# Nanobody changes at a strand-and-helix site on a minor capsid protein

A threonine on a strand of the target, a minor capsid protein, was touched by all three binding loops (CDR1, CDR2 and CDR3) of the starting nanobody. The site extended over neighbouring strands to a helix. All structures and outcomes here were predicted computationally, without experimental confirmation.

Target: MRYNKRVSFSKETKGSYNPKTSKYDVKEQVYNEVPCNISPLSPQRTNLEYGDVTKDINVIRLNGYFEPQVTHAYIKGVKHIITKRIDYEHDTVFYAEEVK

Starting binder: QVQLQESGGGLVQPGGSLRLSCAASGFTISDAVMSWVRQAPGEGREWVSSIAPFGDAPFYAKSVKGRFTIARDNVKNTLYLLMDSLKSDDTAVYYCAKATFLRTLDADSWGQGTQVTVSS

Modelled complex:
Amino acid sequence: MRYNKRVSFSKETKGSYNPKTSKYDVKEQVYNEVPCNISPLSPQRTNLEYGDVTKDINVIRLNGYFEPQVTHAYIKGVKHIITKRIDYEHDTVFYAEEVK
Amino acid sequence: QVQLQESGGGLVQPGGSLRLSCAASGFTISDAVMSWVRQAPGEGREWVSSIAPFGDAPFYAKSVKGRFTIARDNVKNTLYLLMDSLKSDDTAVYYCAKATFLRTLDADSWGQGTQVTVSS
Repeated sequence: MRYNKRVSFSKETKGSYNPKTSKYDVKEQVYNEVPCNISPLSPQRTNLEYGDVTKDINVIRLNGYFEPQVTHAYIKGVKHIITKRIDYEHDTVFYAEEVK
Repeated sequence: QVQLQESGGGLVQPGGSLRLSCAASGFTISDAVMSWVRQAPGEGREWVSSIAPFGDAPFYAKSVKGRFTIARDNVKNTLYLLMDSLKSDDTAVYYCAKATFLRTLDADSWGQGTQVTVSS
């Protein structure tokens, strides 16, 4: 397994109410340029699991356990939402879907 | 063992509102994609809404966007669907689903469903 790709993560959480915008602010923590392996979910697997082959799903494998809790991943600057996290004994794997 | 139990369905007039609930056990709902899927009589299933794990980002089908709200109570381990401005086309059995992916009919587990009937 080669970990020659880089992914950035963020944790977005709802912040304090902002009366000027009548919205809640977003708090964000960032973890930049984490070494990883990135593989696309195969078109056949995507079609079976999603019923729509147009979805861009990435499997992100880290070389080791990733302690922080995160909500989004950025691959080549493209924002993805994390839909699954798997913590194996020695590594963490994320499934991430591109946000459109 | 994963279990999902929907409730809150019923008969409502057009323009009315309902709140559906889905009590979950056997897993932590904040760790999974949770979805609502509906099936009208004689039709296939239609994805309605999903909520992302971890940060609770919501997603909606075009047919319900602006009228329905998905929400999750992590303390009660309960998923909600708040339905406003109901139309006759919203008549269906509504299913709660535990899923891995957003906006899909593929699910790990399903509830038994709750009937929503919108009649003039």

Numbering is sequential along each chain and follows no antibody scheme. All changes were in the binder, and each mutant was built from and compared with the working design, the best up to that point.

## 1. p.Thr100Gln/p.Phe101Pro/p.Leu105Tyr

In CDR3, Thr100 made a backbone hydrogen bond to target Thr83 and lay against Lys84 and Tyr95. Binder Phe101 contacted target Leu41, Ile57 and Tyr95, while Leu105 grazed target Tyr50. The mutant was predicted to bind worse and could not be placed reliably. Proline may have cost both aromatic packing and loop shape.

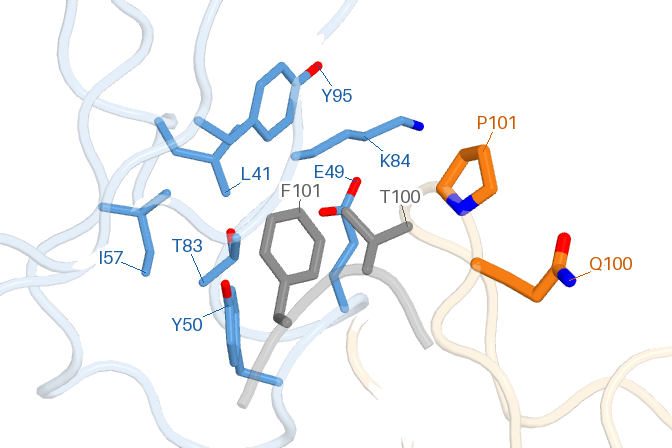
Changes p.Phe101Pro/p.Thr100Gln overlaid on the earlier pose near target Leu41, Thr83 and Tyr95, with old side chains gray, new ones orange and target residues blue. In every panel, a dashed line is a polar contact in that particular model; the discussion ignores those that don't recur across predictions.

## 2. p.Phe59Leu/p.Phe101Tyr/p.Leu105Ile

CDR2 Phe59 rested on target Ile81, while CDR3 Phe101 covered the target's Leu41, Ile57 and Tyr95 patch and Leu105 brushed target Tyr50. These changes were computed to be unfavorable. No dependable pose emerged, but a hydroxyl may have suited that nonpolar patch poorly.

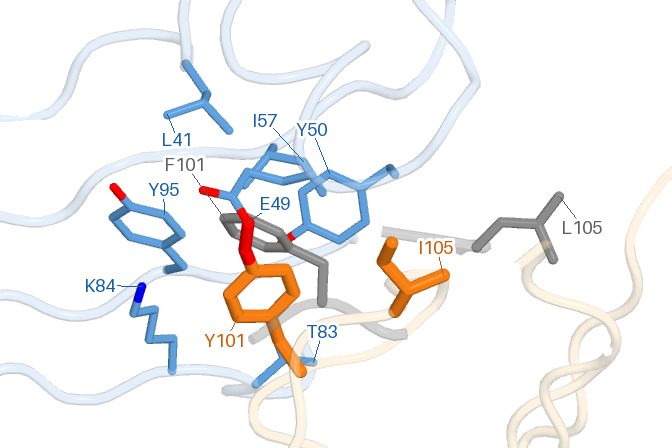
Changes p.Phe101Tyr/p.Leu105Ile near target Leu41, Tyr50, Ile57 and Tyr95.

## 3. p.Phe54Tyr/p.Gly55Ser/p.Leu102Thr

In CDR2, Phe54 lay against target Ile82 and Arg85, and Gly55 scarcely reached target Glu12 and Thr71. CDR3 Leu102 touched target Thr83 and Glu97, with a backbone hydrogen bond to the latter. The mutant was predicted to bind better and became the working design.

Binder Tyr54 added contacts with target Thr71 and Lys84 and a hydrogen bond to the Arg85 backbone, while Ser55 settled against target Thr71. Binder Thr102 left target Thr83 but gained a second hydrogen bond to Glu97. Hydroxyl groups finding polar partners probably helped, although no change was isolated.

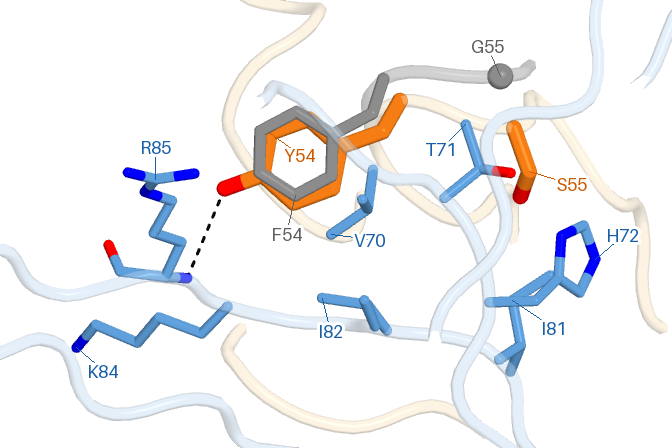
Changes p.Phe54Tyr/p.Gly55Ser near target Thr71, Ile82 and Arg85.

## 4. p.Val33Ser/p.Arg103Lys/p.Thr104Trp

CDR1 Val33 sat against target Thr83. CDR3 Arg103 and Thr104 skimmed target Tyr50, and the arginine also grazed Glu97. Predicted binding was far worse, with no reliable placement. Lost valine packing or the bulk of tryptophan could have been responsible.

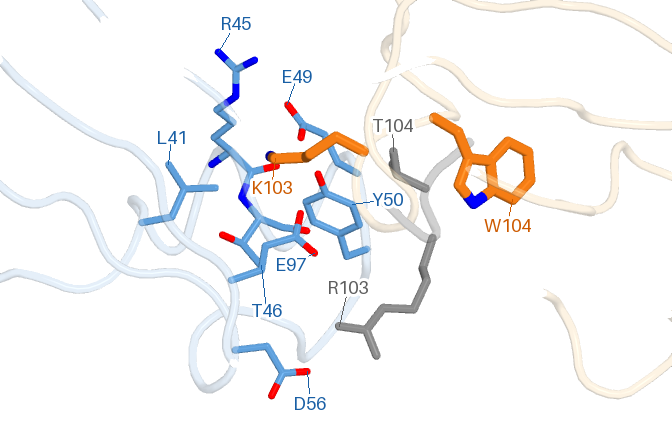
Changes p.Arg103Lys/p.Thr104Trp overlaid on the earlier pose near target Glu49, Tyr50 and Glu97.

## 5. p.Pro58Thr/p.Asp106Leu

Neither CDR2 Pro58 nor CDR3 Asp106 consistently touched the target in the working design. The pair was computed to be favorable and was carried forward.

The new residues also lacked persistent contacts. Elsewhere, binder Thr102 gained a backbone hydrogen bond to target Lys55, binder Arg103 approached that lysine's like charge, and binder Ala52 left target Ile81. These mixed shifts did not clearly explain the gain, though removing an acid near target Glu49 may have eased repulsion.

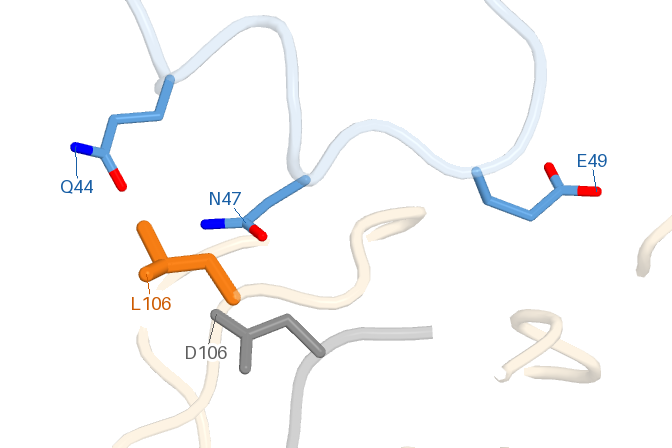
Change p.Asp106Leu near target Gln44, Asn47 and Glu49.

## 6. p.Pro53Leu/p.Tyr54Asp/p.Leu106Ser

In CDR2, Pro53 touched target Thr83, and Tyr54 spanned target Thr71, Ile82, Lys84 and Arg85. CDR3 Leu106 had no stable partner. The mutant was predicted to bind much worse, and its pose was uncertain. Aspartate probably could not replace the ring's broad surface, and losing proline may have loosened the loop.

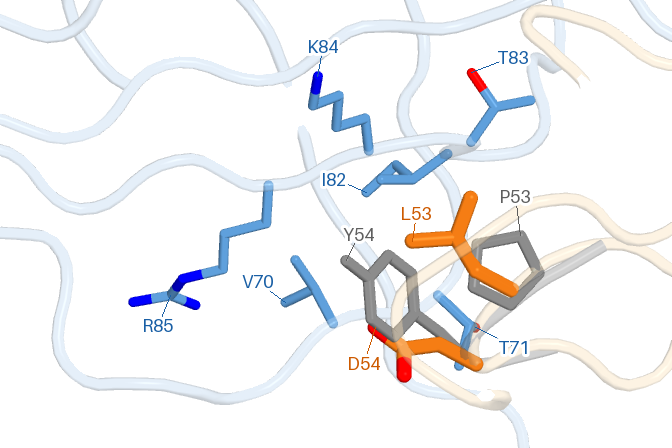
Changes p.Tyr54Asp/p.Pro53Leu overlaid on the earlier pose near target Ile82, Thr83 and Arg85.

## 7. p.Val33Thr/p.Pro53Trp/p.Phe59Tyr

Binder Val33 and Pro53 both met target Thr83, while Phe59 lay on target Ile81. The combination was computed to be strongly unfavorable and gave no credible pose. Tryptophan was plausibly too large for the space that proline had occupied.

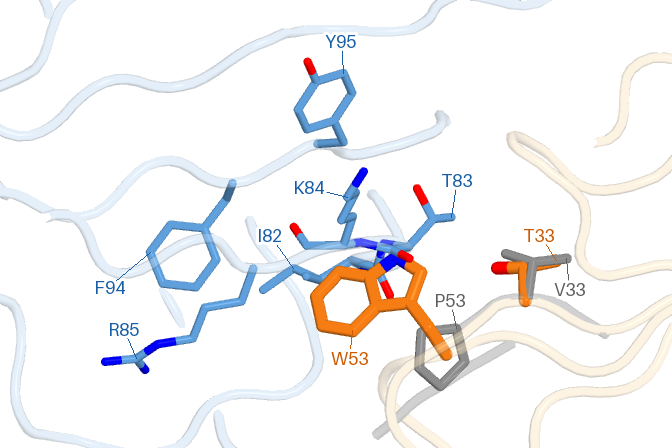
Changes p.Pro53Trp/p.Val33Thr overlaid on the earlier pose near target Ile82, Thr83 and Lys84.

## 8. p.Ala57Thr/p.Ala99Thr/p.Asp108Glu

CDR2 Ala57 brushed target Ile81, whereas CDR3 Ala99 and Asp108 made no lasting contact. Predicted to bind better, this mutant became the working design.

Binder Glu108 formed a salt bridge with target Lys84, Thr57 grazed target His72 and Ile81, and Thr99 remained without a steady partner. Binder Thr100 gained a hydrogen bond to target Arg45, Phe101 reached target Glu49, and the Thr102 backbone bonded to target Tyr50 instead of Lys55. Binder Thr100 also left target Lys84, and Arg103 lost a salt bridge to target Glu97. Glutamate's longer reach may have helped, but its effect was not separated from those of the two threonines.

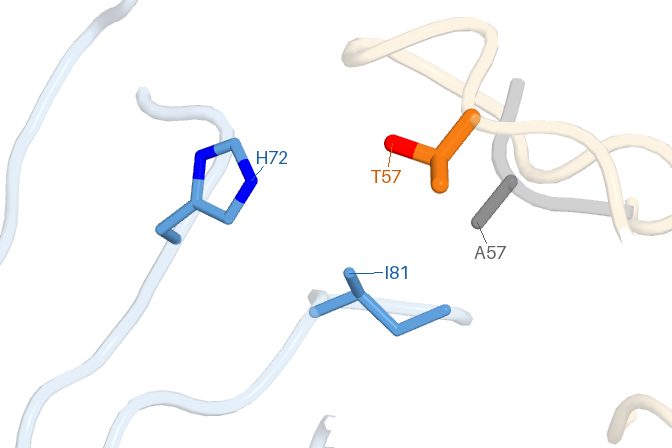
Change p.Ala57Thr near target His72 and Ile81.

## 9. p.Ser55Asp/p.Phe101Glu

Binder Ser55 touched target Thr71, and Phe101 lay among target Leu41, Glu49, Ile57 and Tyr95. The two acids were computed to be highly unfavorable, leaving the pose unresolved. A carboxylate at 101 would probably shed water at a cost on the nonpolar patch and repel target Glu49.

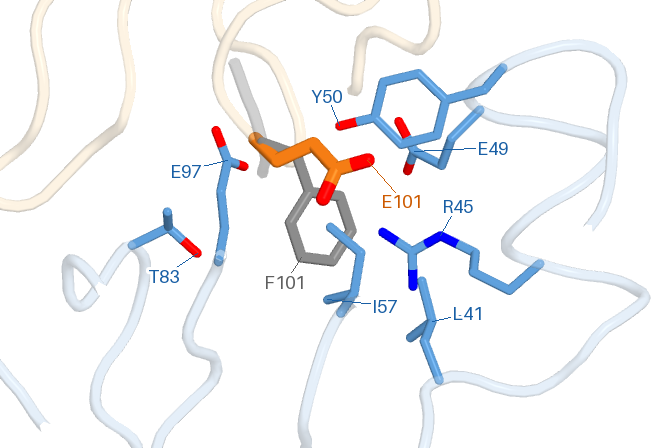
Change p.Phe101Glu overlaid on the earlier pose near target Leu41, Glu49 and Ile57.

## 10. p.Phe101Asp/p.Arg103Ser

Binder Phe101 occupied the same patch, while Arg103 only skimmed target Tyr50. This mutant was predicted to bind far worse and had no reliable pose. Exchanging a large hydrophobic ring for an acid was again a likely cause.

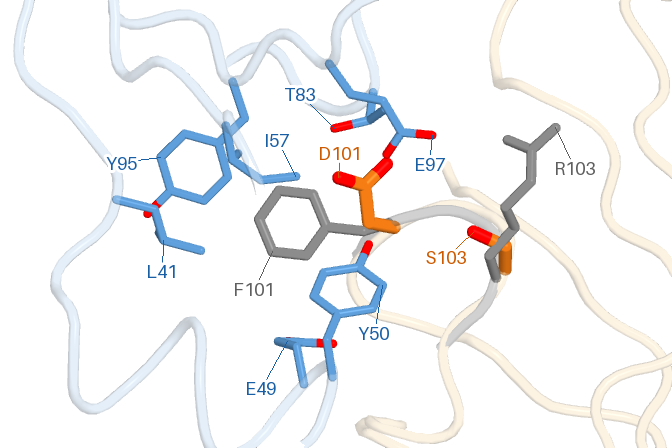
Changes p.Phe101Asp/p.Arg103Ser overlaid on the earlier pose near target Tyr50, Ile57 and Tyr95.

## 11. p.Val33Thr/p.Thr102His/p.Leu106His

Binder Val33 touched target Thr83, Thr102 hydrogen-bonded to target Tyr50 and Glu97, and Leu106 now rested on Leu48 and Glu49 of the target helix. Much worse binding was predicted, without a trustworthy placement. Histidine may have been unable to reproduce threonine's compact bond to target Glu97.

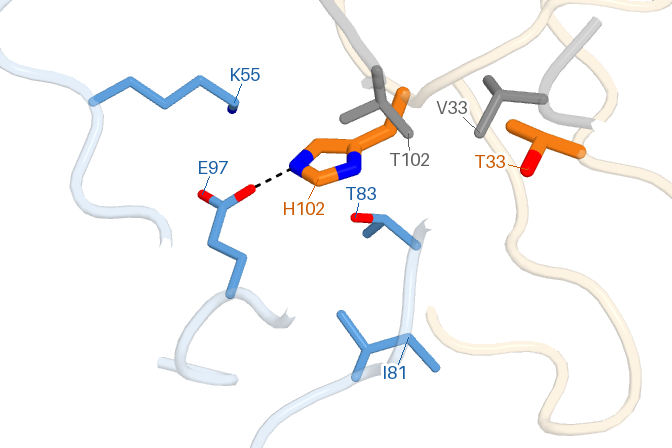
Changes p.Thr102His/p.Val33Thr near target Ile81, Thr83 and Glu97.

## 12. p.Ser55Val/p.Thr102His/p.Leu106Met

Binder Ser55 met target Thr71, Thr102 bonded to target Tyr50 and Glu97, and Leu106 leaned on the target helix. The set was computed to be strongly unfavorable, and no convincing pose emerged. Recurrence made His102 a suspect, though it was never tested alone.

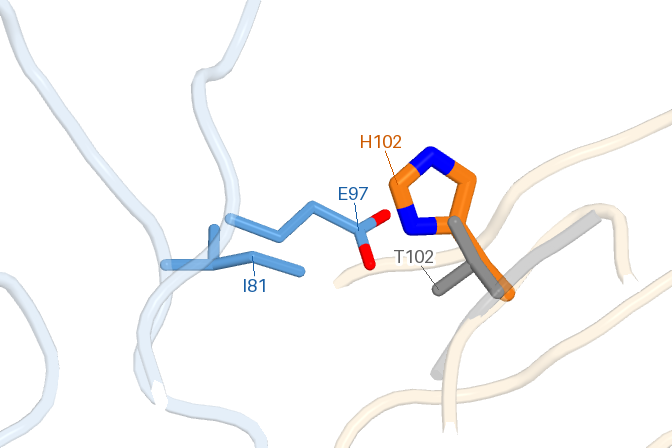
Change p.Thr102His overlaid on the earlier pose near target Ile81 and Glu97.

## 13. p.Tyr54Arg/p.Phe101His

Binder Tyr54 lay across target Thr71, Ile82, Lys84 and Arg85, and Phe101 covered the hydrophobic patch. The mutant was predicted to bind far worse and could not be positioned with confidence. Arginine may have been repelled by the two basic residues, while histidine offered a smaller, more polar ring.

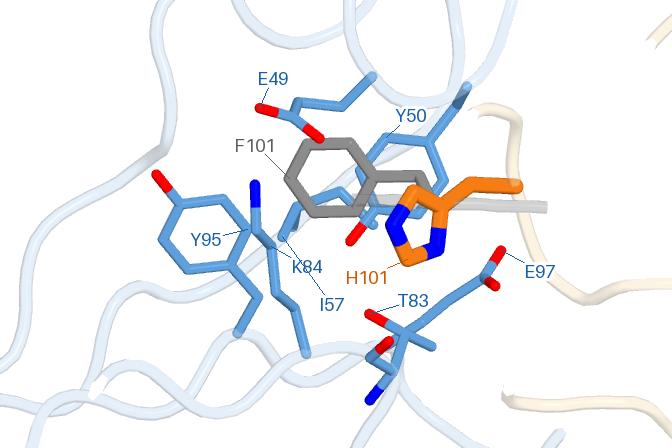
Change p.Phe101His near target Glu49, Ile57 and Tyr95.

## 14. p.Pro53Ala/p.Tyr54Phe/p.Leu106Asp

Binder Pro53 touched target Thr83, Tyr54 bonded to the target Arg85 backbone, and Leu106 contacted target Leu48 and Glu49. Together the changes were computed to be very unfavorable, with an uncertain pose. A looser CDR2, a missing hydroxyl and an acid beside target Glu49 could each have contributed.

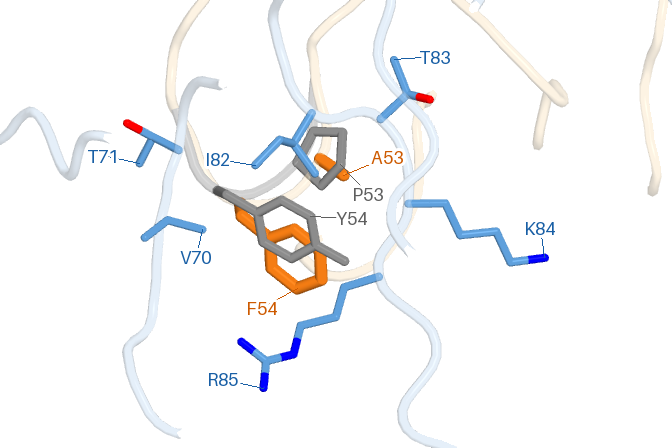
Changes p.Tyr54Phe/p.Pro53Ala overlaid on the earlier pose near target Thr71, Thr83 and Arg85.

## 15. p.Tyr54Phe/p.Thr102Leu/p.Leu106Asp

These changes restored three starting residues. The hydroxyls of binder Tyr54 and Thr102 had bonded to target Arg85 and Glu97, respectively, and Leu106 had touched the target helix. The mutant was predicted to bind worse.

Binder Phe54 and Leu102 still contacted the target but lacked those two bonds, and Asp106 sat near the like charge of target Glu49. Binder Thr100 lost target Arg45, Thr83 and Tyr95. These costs apparently outweighed gains that included a salt bridge from binder Arg103 to target Glu97.

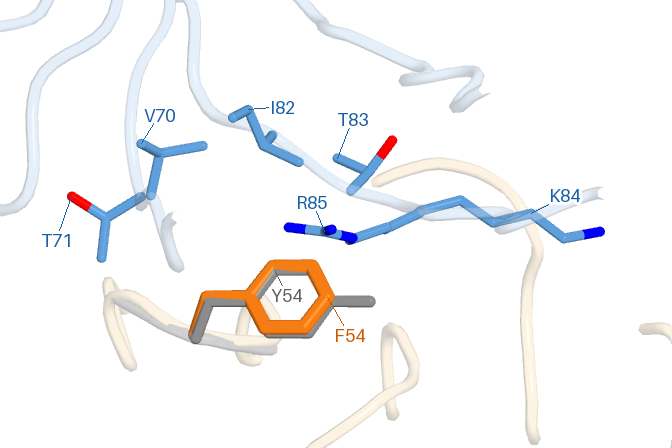
Change p.Tyr54Phe near target Thr71, Ile82 and Arg85.

## 16. p.Val33Glu/p.Thr102Asp/p.Arg103Met

Binder Val33 rested on target Thr83, Thr102 bonded to target Tyr50 and Glu97, and Arg103 grazed that tyrosine. The result was computed to be highly unfavorable, with no dependable pose. Adding two acids and removing a positive charge probably created repulsion around target Glu97.

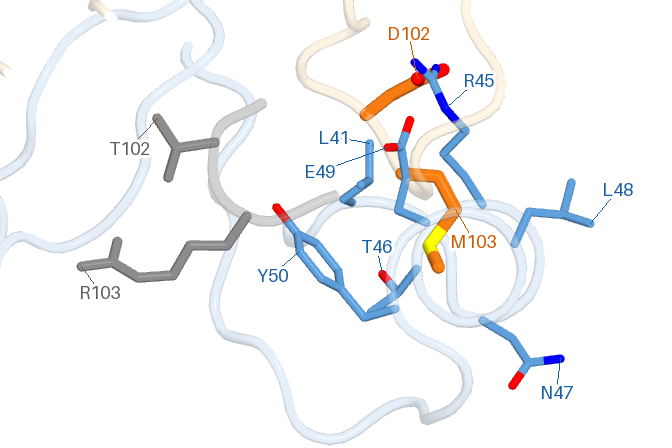
Changes p.Arg103Met/p.Thr102Asp overlaid on the earlier pose near target Arg45, Glu49 and Tyr50.

## 17. p.Tyr54Phe/p.Thr58Ala/p.Leu106Asp

Binder Tyr54 bonded to target Arg85, Thr58 had no regular partner, and Leu106 touched target Leu48 and Glu49. Binding was predicted to be much worse.

Binder Phe54 kept its packing without the hydrogen bond, and Asp106 retained only target Glu49. Binder Thr100 lost target Thr83 and Tyr95, and Phe101 lost target Glu49. The two changes shared with mutant 15 probably contributed, but the contacts did not explain the larger drop.

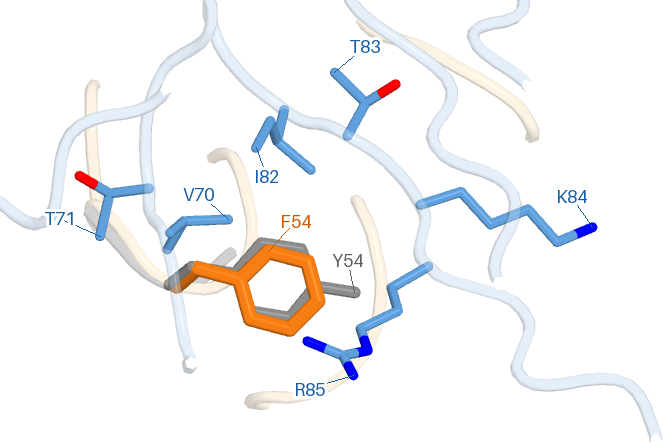
Change p.Tyr54Phe near target Ile82, Lys84 and Arg85.

## 18. p.Thr102Ser/p.Thr104Ser/p.Glu108Leu

In CDR3, Thr102 bonded to target Tyr50 and Glu97, Thr104 bonded to target Glu49 and lay against Tyr50, and Glu108 paired with target Lys84. The mutant was predicted to bind far worse and lacked a reliable placement. Serine preserved both hydroxyls, suggesting that the threonine methyl groups or the salt bridge mattered.

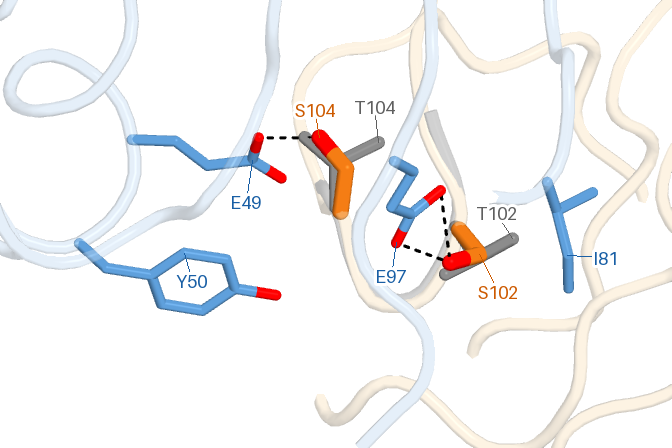
Changes p.Thr102Ser/p.Thr104Ser near target Glu49, Tyr50 and Glu97.

## 19. p.Thr100Leu/p.Thr102Phe

Binder Thr100 hydrogen-bonded to target Arg45 and Thr83 and touched Tyr95, while binder Thr102 bonded to target Tyr50 and Glu97. The pair was computed to be strongly unfavorable.

The pose shifted, and binder Leu100 merely brushed target Thr83. Binder Phe102 lay against target Thr83 and Glu97, keeping only the backbone hydrogen bond to the latter, and Tyr54, Ser55 and Phe101 of the binder each lost some packing. The larger nonpolar side chains probably displaced the loop as well as removing its hydroxyl bonds.

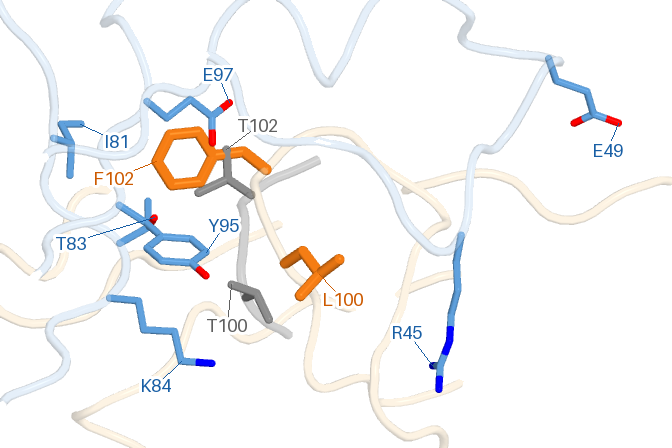
Changes p.Thr102Phe/p.Thr100Leu near target Arg45, Thr83 and Glu97.

## The final design and what the target favored

Mutant 8 was the best overall, carrying p.Phe54Tyr/p.Gly55Ser/p.Ala57Thr/p.Pro58Thr/p.Ala99Thr/p.Leu102Thr/p.Asp106Leu/p.Asp108Glu. It was predicted to bind far better than the starting nanobody, with moderate confidence in its modelled interface.

Final binder: QVQLQESGGGLVQPGGSLRLSCAASGFTISDAVMSWVRQAPGEGREWVSSIAPYSDTTFYAKSVKGRFTIARDNVKNTLYLLMDSLKSDDTAVYYCAKTTFTRTLLAESWGQGTQVTVSS

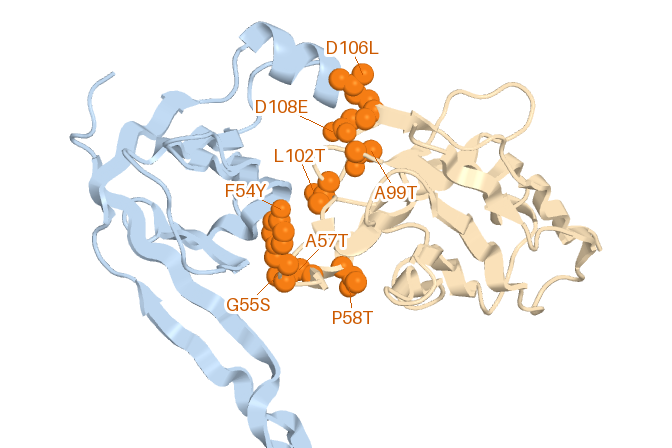
The final complex, with the target pale blue, the binder pale orange and side chains differing from the start as orange spheres.

Because changes always came in groups, preferences at single positions remained inferences. The predictions favored two aromatic binder residues: Phe101 on target Leu41, Ile57 and Tyr95, and Tyr54, whose hydroxyl reached the target Arg85 backbone. Further packing came from compact Val33 and Pro53 on target Thr83, Ser55 on target Thr71, Phe59 on target Ile81 and Leu106 on the target helix.

For polar contacts, the predictions favored threonines at binder positions 100, 102 and 104, facing target Arg45, Glu97 and Glu49, respectively, and a glutamate at 108 long enough to reach target Lys84. They disfavored mutants with charge at 54, polar residues or proline at 101, acids at 102 or 106, or added bulk at 53, 100, 102 or 104.